The target was the ribosome assembly RNA-binding protein YhbY from Acanthopleuribacteraceae, or possibly one domain of it. Its site combined a partly hydrophobic helical surface with several loops, one carrying adjacent glutamates.

Target sequence: MEAMKVTPKQRRFLKAQSHHLKPLIQLGKEGPSAGFLRQLEEQINAHELIKVKVLGNCLAEKEEIEAAVGSVGVTVVQKIGHIYTFFRQREENSNFDLDE

Starting antibody Fv: VH: QVQLQQSGAELSKPGASVKMSCKASGYTFTDRDIHWIKQRPGQGLEWIGYIDPDNGNTEYNQNFKDKATLTADKSSSTAYMELSSLTSEDSAVYYCARIYYGSDYWGQGTTLTVSS VL: DIQLTQSPSSLAVSAGDNVTMSCKSSQSLLGSNGILDALAWYQQKPGQSPKLLIYWNIFRASGVPDRFTGSGSGTDFTLTISRVQVEDLAIYYCHQWNSGRTFGGGTKLEIK

Backbone model:
């Protein structure tokens, strides 16, 4: 499964929508495990746009984390410091209008 | 309200061809692949192939490469499967499906009966 | 091609029982990310199209009750249904997409 392509305009919109969000998931020493991806799946289905904080004890490389979330169709909107903003739009009842 | 509506039951003779349809509604037709699956009476499921409706690209199960032809019409949001050189082994229910992680949609199935 | 062997072929239980069924693959289903298995479980009720229950082995599809659970890894996988209900009468298929796309032969669940 491939992550949704996001245009530059859509990316700016998603960044703006994420400004006030707080991280819902912490990514710690276990790295991008099956358990982490289960939490990610649940939260991204519920909220579509979420933040995840990468803790200091996480040894996974950026590329490893991004490949893991991409495998379940999640788009990396941005990474600022230790915080990722992730997006995956629901098929129905989405809270986001990505039309340009 | 995603829906895949398949064409009605078909009765065909050996050696003929049949073309069945799968009309999509409730989403942007070109955003997802359409898969086709065969189910013979009292047997399991067999994947035939898929088509990317955006560009017409297809992939087929090797067992169906000389049997099935998949096409799509963007203007009518309809995918098609044509089965050629029919035999009694082709008698089955055929499903179209749009599979998206966490959410899938299947048509109601088209029953094909090939009798001599 | 990857072959999927399901067992048992059928079973009958009483409502309220817990049920497990097996799907074994001829090759590892661990996906390219090295984390998740490319395995799904489908439910097909009599006269109906198949319905996705579980994908990537451990994720429940939208609207699926939490009494359905996928487990296992690599080549050995289990679907567990806790507190089986009358509406769970169906054939259950495992499906893989790690190499090609194949389905198991199915496990028929009957409720006494």
């Amino acid at each position: 499964m491939e992550a949704m392509k996001v245009t530059p305009k859509q990316r700016r919109f998603l960044k703006a929508q994420s400004h006030h969000l707080k991280p819902l998931i912490q990514l710690g020493k276990e790295g991008p495990s099956a358990g982490f991806l289960r939490q990610l799946e649940e939260q991204i289905n519920a909220h579509e746009l979420i933040k995840v904080k990468v803790l200091g004890n996480c040894l996974a490389e950026k590329e490893e984390i991004e490949a893991a979330v991409g495998s379940v169709g999640v788009t990396v909107v941005q990474k600022i410091g230790h915080i990722y903003t992730f997006f995956r739009q629901r098929e129905e009842n989405s809270n986001f209008d990505l039309d340009e | 309200q995603v829906q895949l509506q398949q064409s009605g039951a078909e009765l065909s003779k050996p050696g003929a061809s049949v073309k069945m349809s799968c009309k999509a509604s409730g989403y942007t037709f070109t955003d997802r692949d359409i898969h086709w699956i065969k189910q013979r009476p009292g047997q399991g499921l067999e994947w035939i192939g898929y088509i990317d409706p955006d560009n017409g690209n297809t992939e087929y199960n090797q067992n169906f490469k000389d049997k099935a032809t998949l096409t799509a019409d963007k203007s009518s949001s309809t995918a098609y499967m044509e089965l050629s050189s029919l035999t009694s082994e082709d008698s089955a229910v055929y499903y179209c499906a749009r599979i998206y992680y966490g959410s899938d949609y299947w048509g109601q199935g088209t029953t094909l009966t090939v009798s001599s | 091609d990857i072959q999927l062997t399901q067992s048992p072929s059928s079973l009958a239980v009483s409502a309220g029982d817990n049920v497990t069924m097996s799907c074994k693959s001829s090759q590892s289903l661990l996906g390219s990310n090295g984390i998740l298995d490319a395995l799904a479980w489908y439910q097909q009720k009599p006269g109906q199209s198949p319905k996705l229950l579980i994908y990537w082995n451990i994720f429940r599809a939208s609207g699926v009750p939490d009494r359905f659970t996928g487990s296992g890894s690599g080549t050995d996988f289990t679907l567990t249904i806790s507190r089986v209900q009358v509406e769970d009468l169906a054939i259950y298929y495992c499906h893989q997409w790690n190499s090609g796309r194949t389905f198991g032969g199915g496990t028929k669940l009957e409720i006494k």

All structures and binding effects described here were predicted by computation, and none was measured. Numbering runs sequentially along each chain. Antibody residues are marked VH or VL, and unmarked residues belong to the target. Each candidate was made from and compared with the template, the best design up to that point.

The first candidate changed VH tyrosine 100 to phenylalanine and VL isoleucine 58 to valine. The tyrosine had rested against Glu91, while the isoleucine grazed Ala34 and Arg38. The pair was predicted to bind more poorly than the template. No reliable complex emerged, and neither mutation could be singled out.

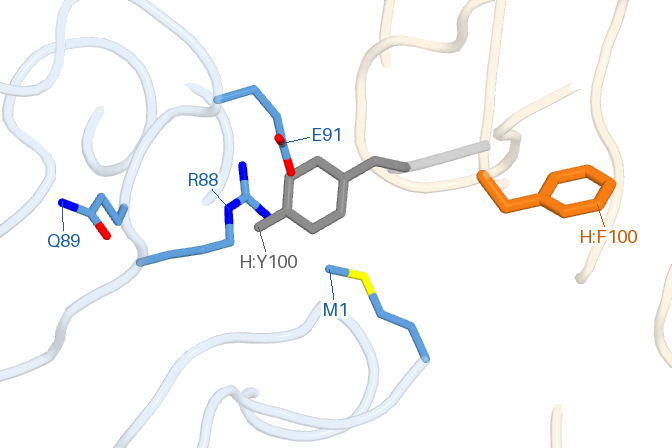
VH tyrosine 100 to phenylalanine, overlaid on the template's pose, with the old side chain gray, the new one orange and target Met1, Arg88, Gln89 and Glu91 blue. Each close-up shows one of several predicted models, with close polar atoms joined by dashes; the discussion ignores those that don't recur across predictions.

VH tyrosine 100 to phenylalanine was next paired with VL tyrosine 55 to asparagine. These tyrosines had contacted Glu91 and hydrogen-bonded to Glu41, respectively. Modelled binding dropped sharply. The placement was uncertain, but asparagine may have been too short to reach Glu41.

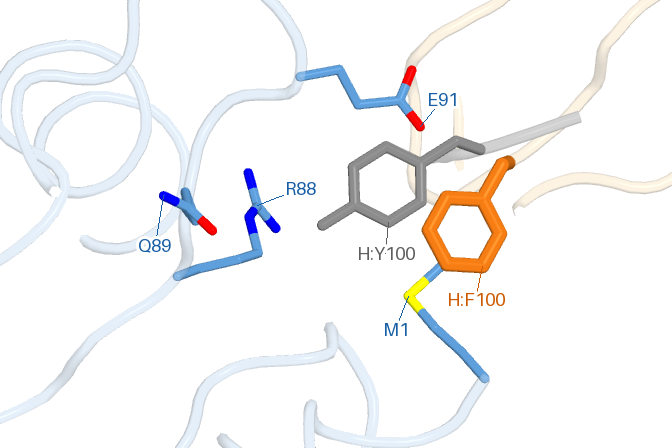
VH tyrosine 100 to phenylalanine, with target Met1, Arg88, Gln89 and Glu91.

VH tyrosine 100 to asparagine, made alone, replaced the ring lying against Glu91. Predicted binding suffered. There was no dependable structure to inspect, though a small amide probably could not supply the ring's broad packing surface.

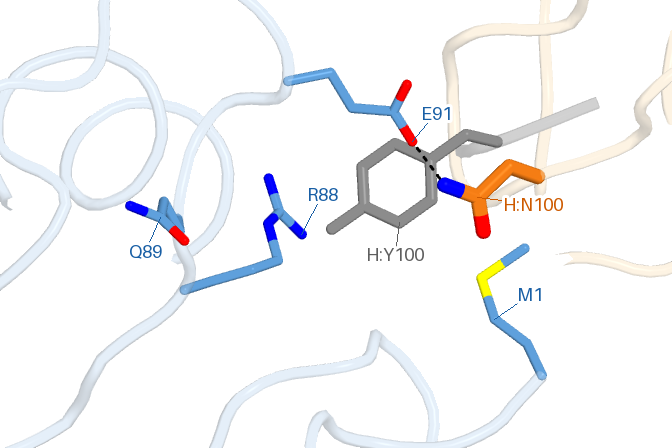
VH tyrosine 100 to asparagine, near target Arg88, Gln89 and Glu91.

Another candidate combined VH tyrosine 101 to methionine with VL isoleucine 58 to tryptophan. The tyrosine had touched Met1 and hydrogen-bonded to its backbone, and the isoleucine had brushed Ala34 and Arg38. The prediction was for a poorer binder. With the complex unresolved, either the lost aromatic ring or the tryptophan's bulk could have been responsible.

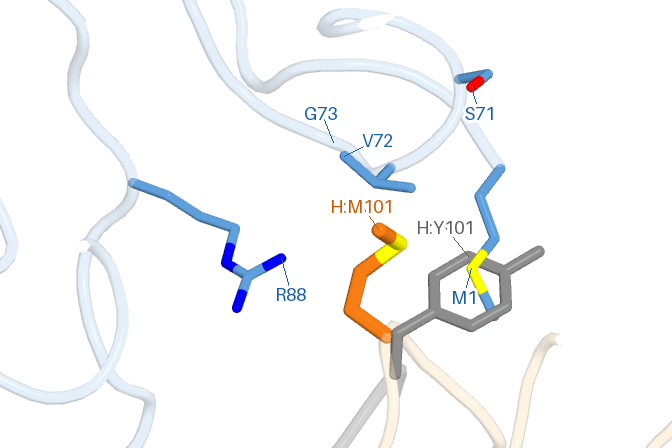
VH tyrosine 101 to methionine, near target Met1, Val72, Gly73 and Arg88.

VH arginine 98 to leucine came with VL asparagine 33 to tyrosine. The arginine had formed a salt bridge with Glu91, and the asparagine a hydrogen bond with Ser71. Computed binding fell steeply, and no trustworthy arrangement was found. Leucine cannot form a salt bridge and tyrosine might have crowded the helix, but the effects were not separated.

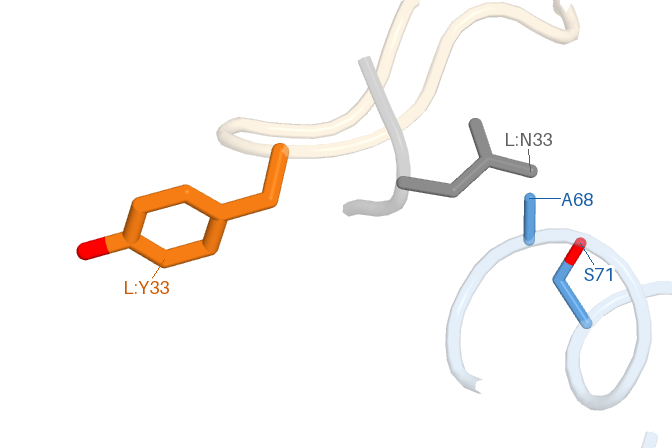
VL asparagine 33 to tyrosine, overlaid on the template's pose beside target Ala68 and Ser71.

VL isoleucine 35 to valine and VL leucine 36 to isoleucine altered neighbors that both lay against Ala34 and Leu37, the former also reaching Pro32 and Ser33. Binding was predicted to weaken. The geometry remained uncertain, but a loss from such conservative mutations suggested that shape mattered here as well as hydrophobicity.

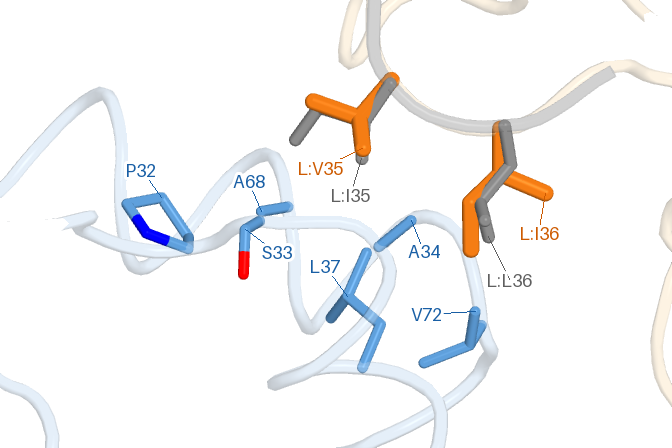
VL isoleucine 35 to valine and VL leucine 36 to isoleucine, with target Pro32, Ser33, Ala34 and Leu37.

VH tyrosine 27 to histidine changed a CDR-H1 residue with no consistent target contact. This was predicted to be a better binder and became the template. The histidine settled against Glu91, and VL Ile58 against Arg38. However, VH Asp31 now sat near the like-charged Glu91, VH Arg98 lost its salt bridge, and VH Tyr101 lost its hydrogen bond to Met1. The new packing may have outweighed these costs, though the contacts gave no clear explanation.

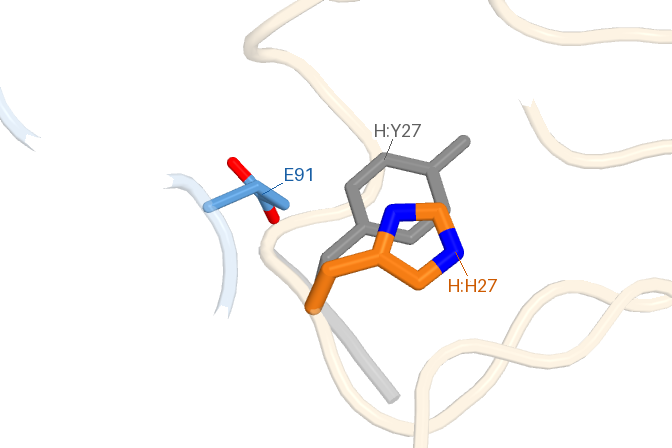
VH tyrosine 27 to histidine, beside target Glu91.

VH serine 103 to proline was combined with VL phenylalanine 59 to methionine. The serine had no lasting contact, whereas the phenylalanine lay across Leu37, Arg38, Glu41 and Val72. Modelled binding dropped heavily, leaving no credible complex. Proline may have distorted CDR-H3, although this candidate did not isolate it.

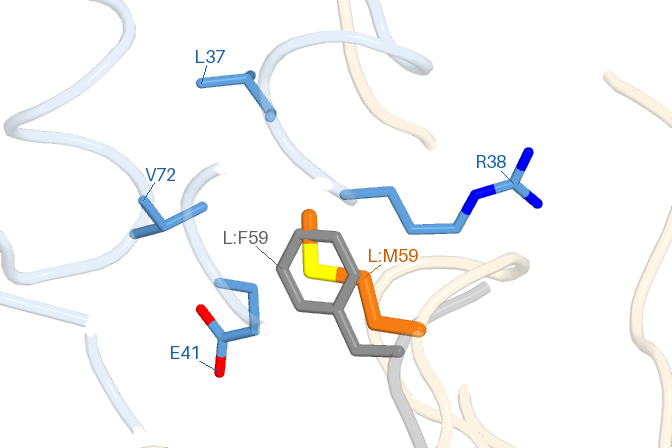
VL phenylalanine 59 to methionine, with target Leu37, Arg38, Glu41 and Val72.

Next came VH tyrosine 101 to leucine with VL glycine 34 to lysine. In this template the tyrosine touched Met1, Val72, Gly73 and Arg88 and hydrogen-bonded to the Glu2 backbone, while the glycine made no regular contact. Predicted binding suffered badly. No firm structure showed how the loss was shared between the mutations.

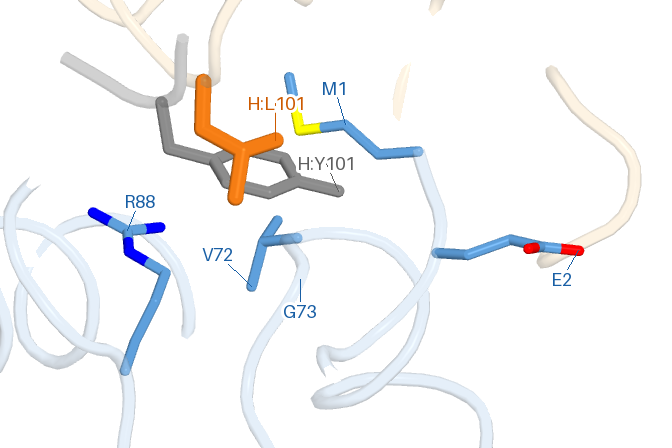
VH tyrosine 101 to leucine, with target Met1, Glu2, Val72, Gly73 and Arg88.

VH tyrosine 101 to leucine was then made alone, starting from the same contacts. It was predicted to be a far poorer binder than the template, so the lysine was not needed for a large loss. Although the complex could not be placed reliably, leucine presumably failed to replace the tyrosine's flat ring, reach and hydroxyl.

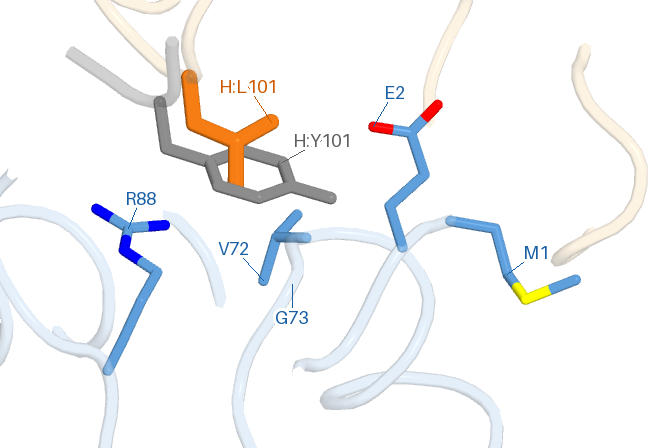
VH tyrosine 101 to leucine, among target Met1, Glu2, Val72, Gly73 and Arg88.

VH aspartate 31 to asparagine accompanied VL phenylalanine 59 to methionine. The aspartate had sat near Glu91, and the phenylalanine against Leu37, Arg38, Glu41 and Val72. Computed binding rose, and both mutations were carried forward. The asparagine made no stable contact, and the methionine kept all the ring's partners except Val72. VH Arg98 regained its salt bridge with Glu91, while VH Tyr100 gained a hydrogen bond to the Gln89 backbone and packing against Arg90. Relief of charge repulsion was a plausible cause, though neither mutation was isolated. The result also pointed to proline as the likelier source of the earlier loss.

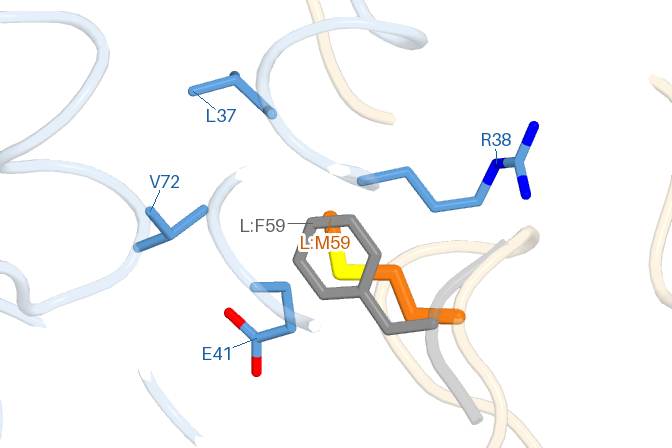
VL phenylalanine 59 to methionine, beside target Leu37, Arg38, Glu41 and Val72.

VH aspartate 52 to asparagine was paired with VH tyrosine 105 to lysine. The aspartate had no persistent contact, while the tyrosine lay against Glu91 and Glu92 and hydrogen-bonded to the latter. Predicted binding improved, and both entered the template. The lysine formed a salt bridge with Glu92, and the asparagine remained without a steady partner. Each mutation made the antibody more positive, which probably suited these glutamates.

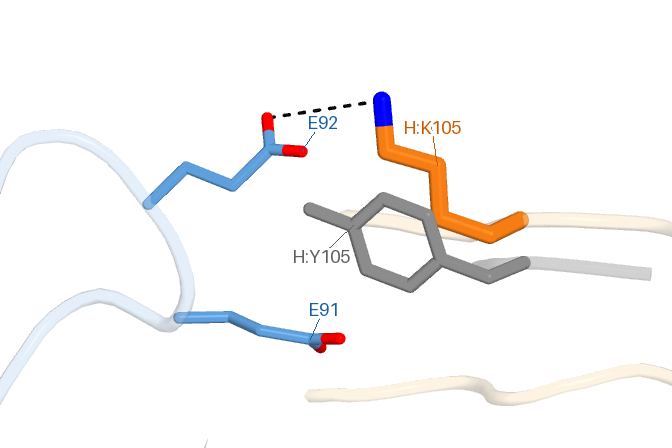
VH tyrosine 105 to lysine, with target Glu91 and Glu92.

VH tyrosine 100 to phenylalanine returned alongside VL tyrosine 55 to glycine. The VH tyrosine had stretched along Gln89, Arg90 and Glu91, bonding to the Gln89 backbone, and the VL tyrosine had hydrogen-bonded to Glu41 and Asn45. The prediction was for a much poorer binder. The antibody shifted, with the phenylalanine against Gly73 and Arg88 and the glycine out of steady contact. New hydrogen bonds from VH Val2 and VH Arg32 to the target backbone apparently did not compensate for the lost tyrosine interactions.

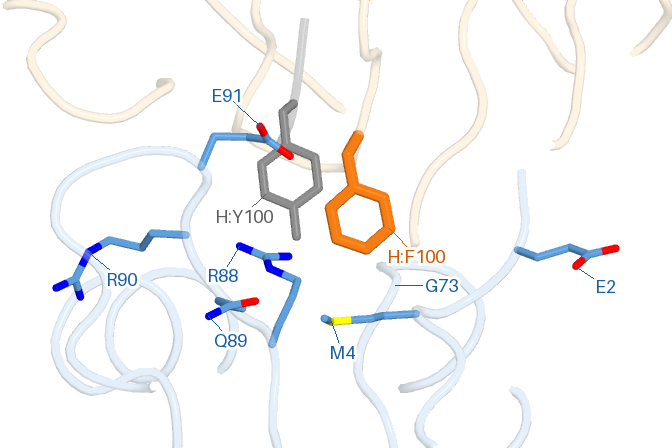
VH tyrosine 100 to phenylalanine, with target Gly73, Arg88, Gln89, Arg90 and Glu91.

VL asparagine 33 to leucine replaced the residue that touched and hydrogen-bonded to Ser71. Modelled binding held roughly steady, and the template was retained. The leucine leaned on Ala67 instead, perhaps trading a polar contact for a hydrophobic one of similar value.

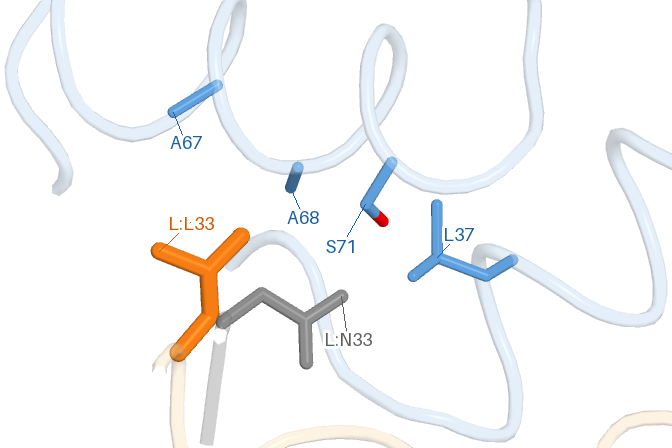
VL asparagine 33 to leucine, near target Leu37, Ala67, Ala68 and Ser71.

VL isoleucine 35 to tyrosine was combined with VL methionine 59 to tyrosine. The isoleucine had contacted Ser33, Ala34 and Leu37, and the methionine Leu37, Arg38 and Glu41. Predicted binding suffered greatly. No convincing complex was obtained, but one or both tyrosines may have been too large or polar for the surface around Leu37.

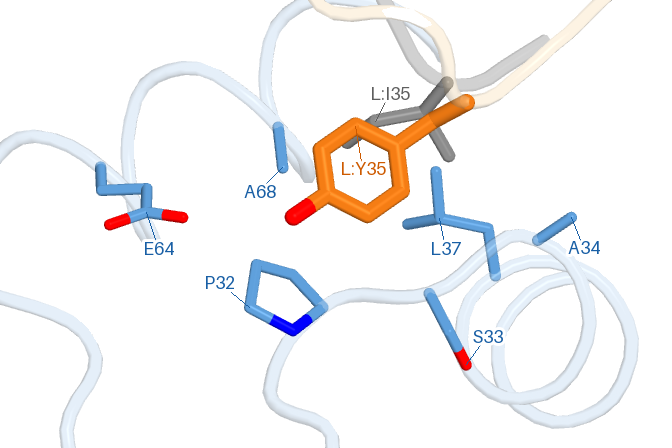
VL isoleucine 35 to tyrosine, overlaid on the template's pose near target Pro32, Ser33, Ala34 and Leu37.

The best design overall carried VH tyrosine 27 to histidine, VH aspartate 31 to asparagine, VH aspartate 52 to asparagine, VH tyrosine 105 to lysine and VL phenylalanine 59 to methionine. It was predicted to bind far better than the starting antibody, and its interface was modelled with moderate confidence.

Final sequence: VH: QVQLQQSGAELSKPGASVKMSCKASGHTFTNRDIHWIKQRPGQGLEWIGYINPDNGNTEYNQNFKDKATLTADKSSSTAYMELSSLTSEDSAVYYCARIYYGSDKWGQGTTLTVSS VL: DIQLTQSPSSLAVSAGDNVTMSCKSSQSLLGSNGILDALAWYQQKPGQSPKLLIYWNIMRASGVPDRFTGSGSGTDFTLTISRVQVEDLAIYYCHQWNSGRTFGGGTKLEIK

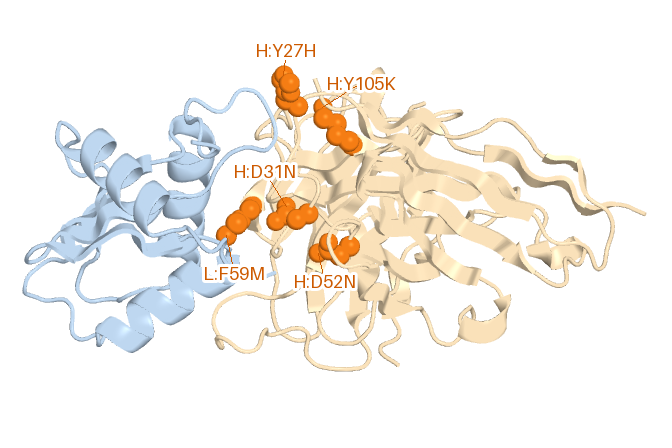
The final complex, with the target pale blue, the antibody pale orange and side chains that differ from the start as orange spheres.

The predictions favored positive charge facing Glu91 and Glu92, supplied by VH Arg98 and VH Lys105, together with histidine at VH 27 and neutral amides in place of aspartates at VH 31 and 52. They favored tyrosines at VH 100 along Gln89 to Glu91, at VH 101 among Met1, Val72 and Arg88, and at VL 55 beside Glu41 and Asn45. Around Ala34, Leu37 and Arg38, they favored medium-sized hydrophobic side chains, namely VL Ile35, Leu36, Ile58 and Met59, while VL 33 accepted either asparagine or leucine.

The clearest things to avoid were smaller, nonaromatic replacements for VH Tyr100 and VH Tyr101. With less certainty, because the mutations came in pairs, the predictions also argued against an acid near Glu91, a short residue at VL 55, proline at VH 103 and reshaping VL Ile35 or VL Leu36.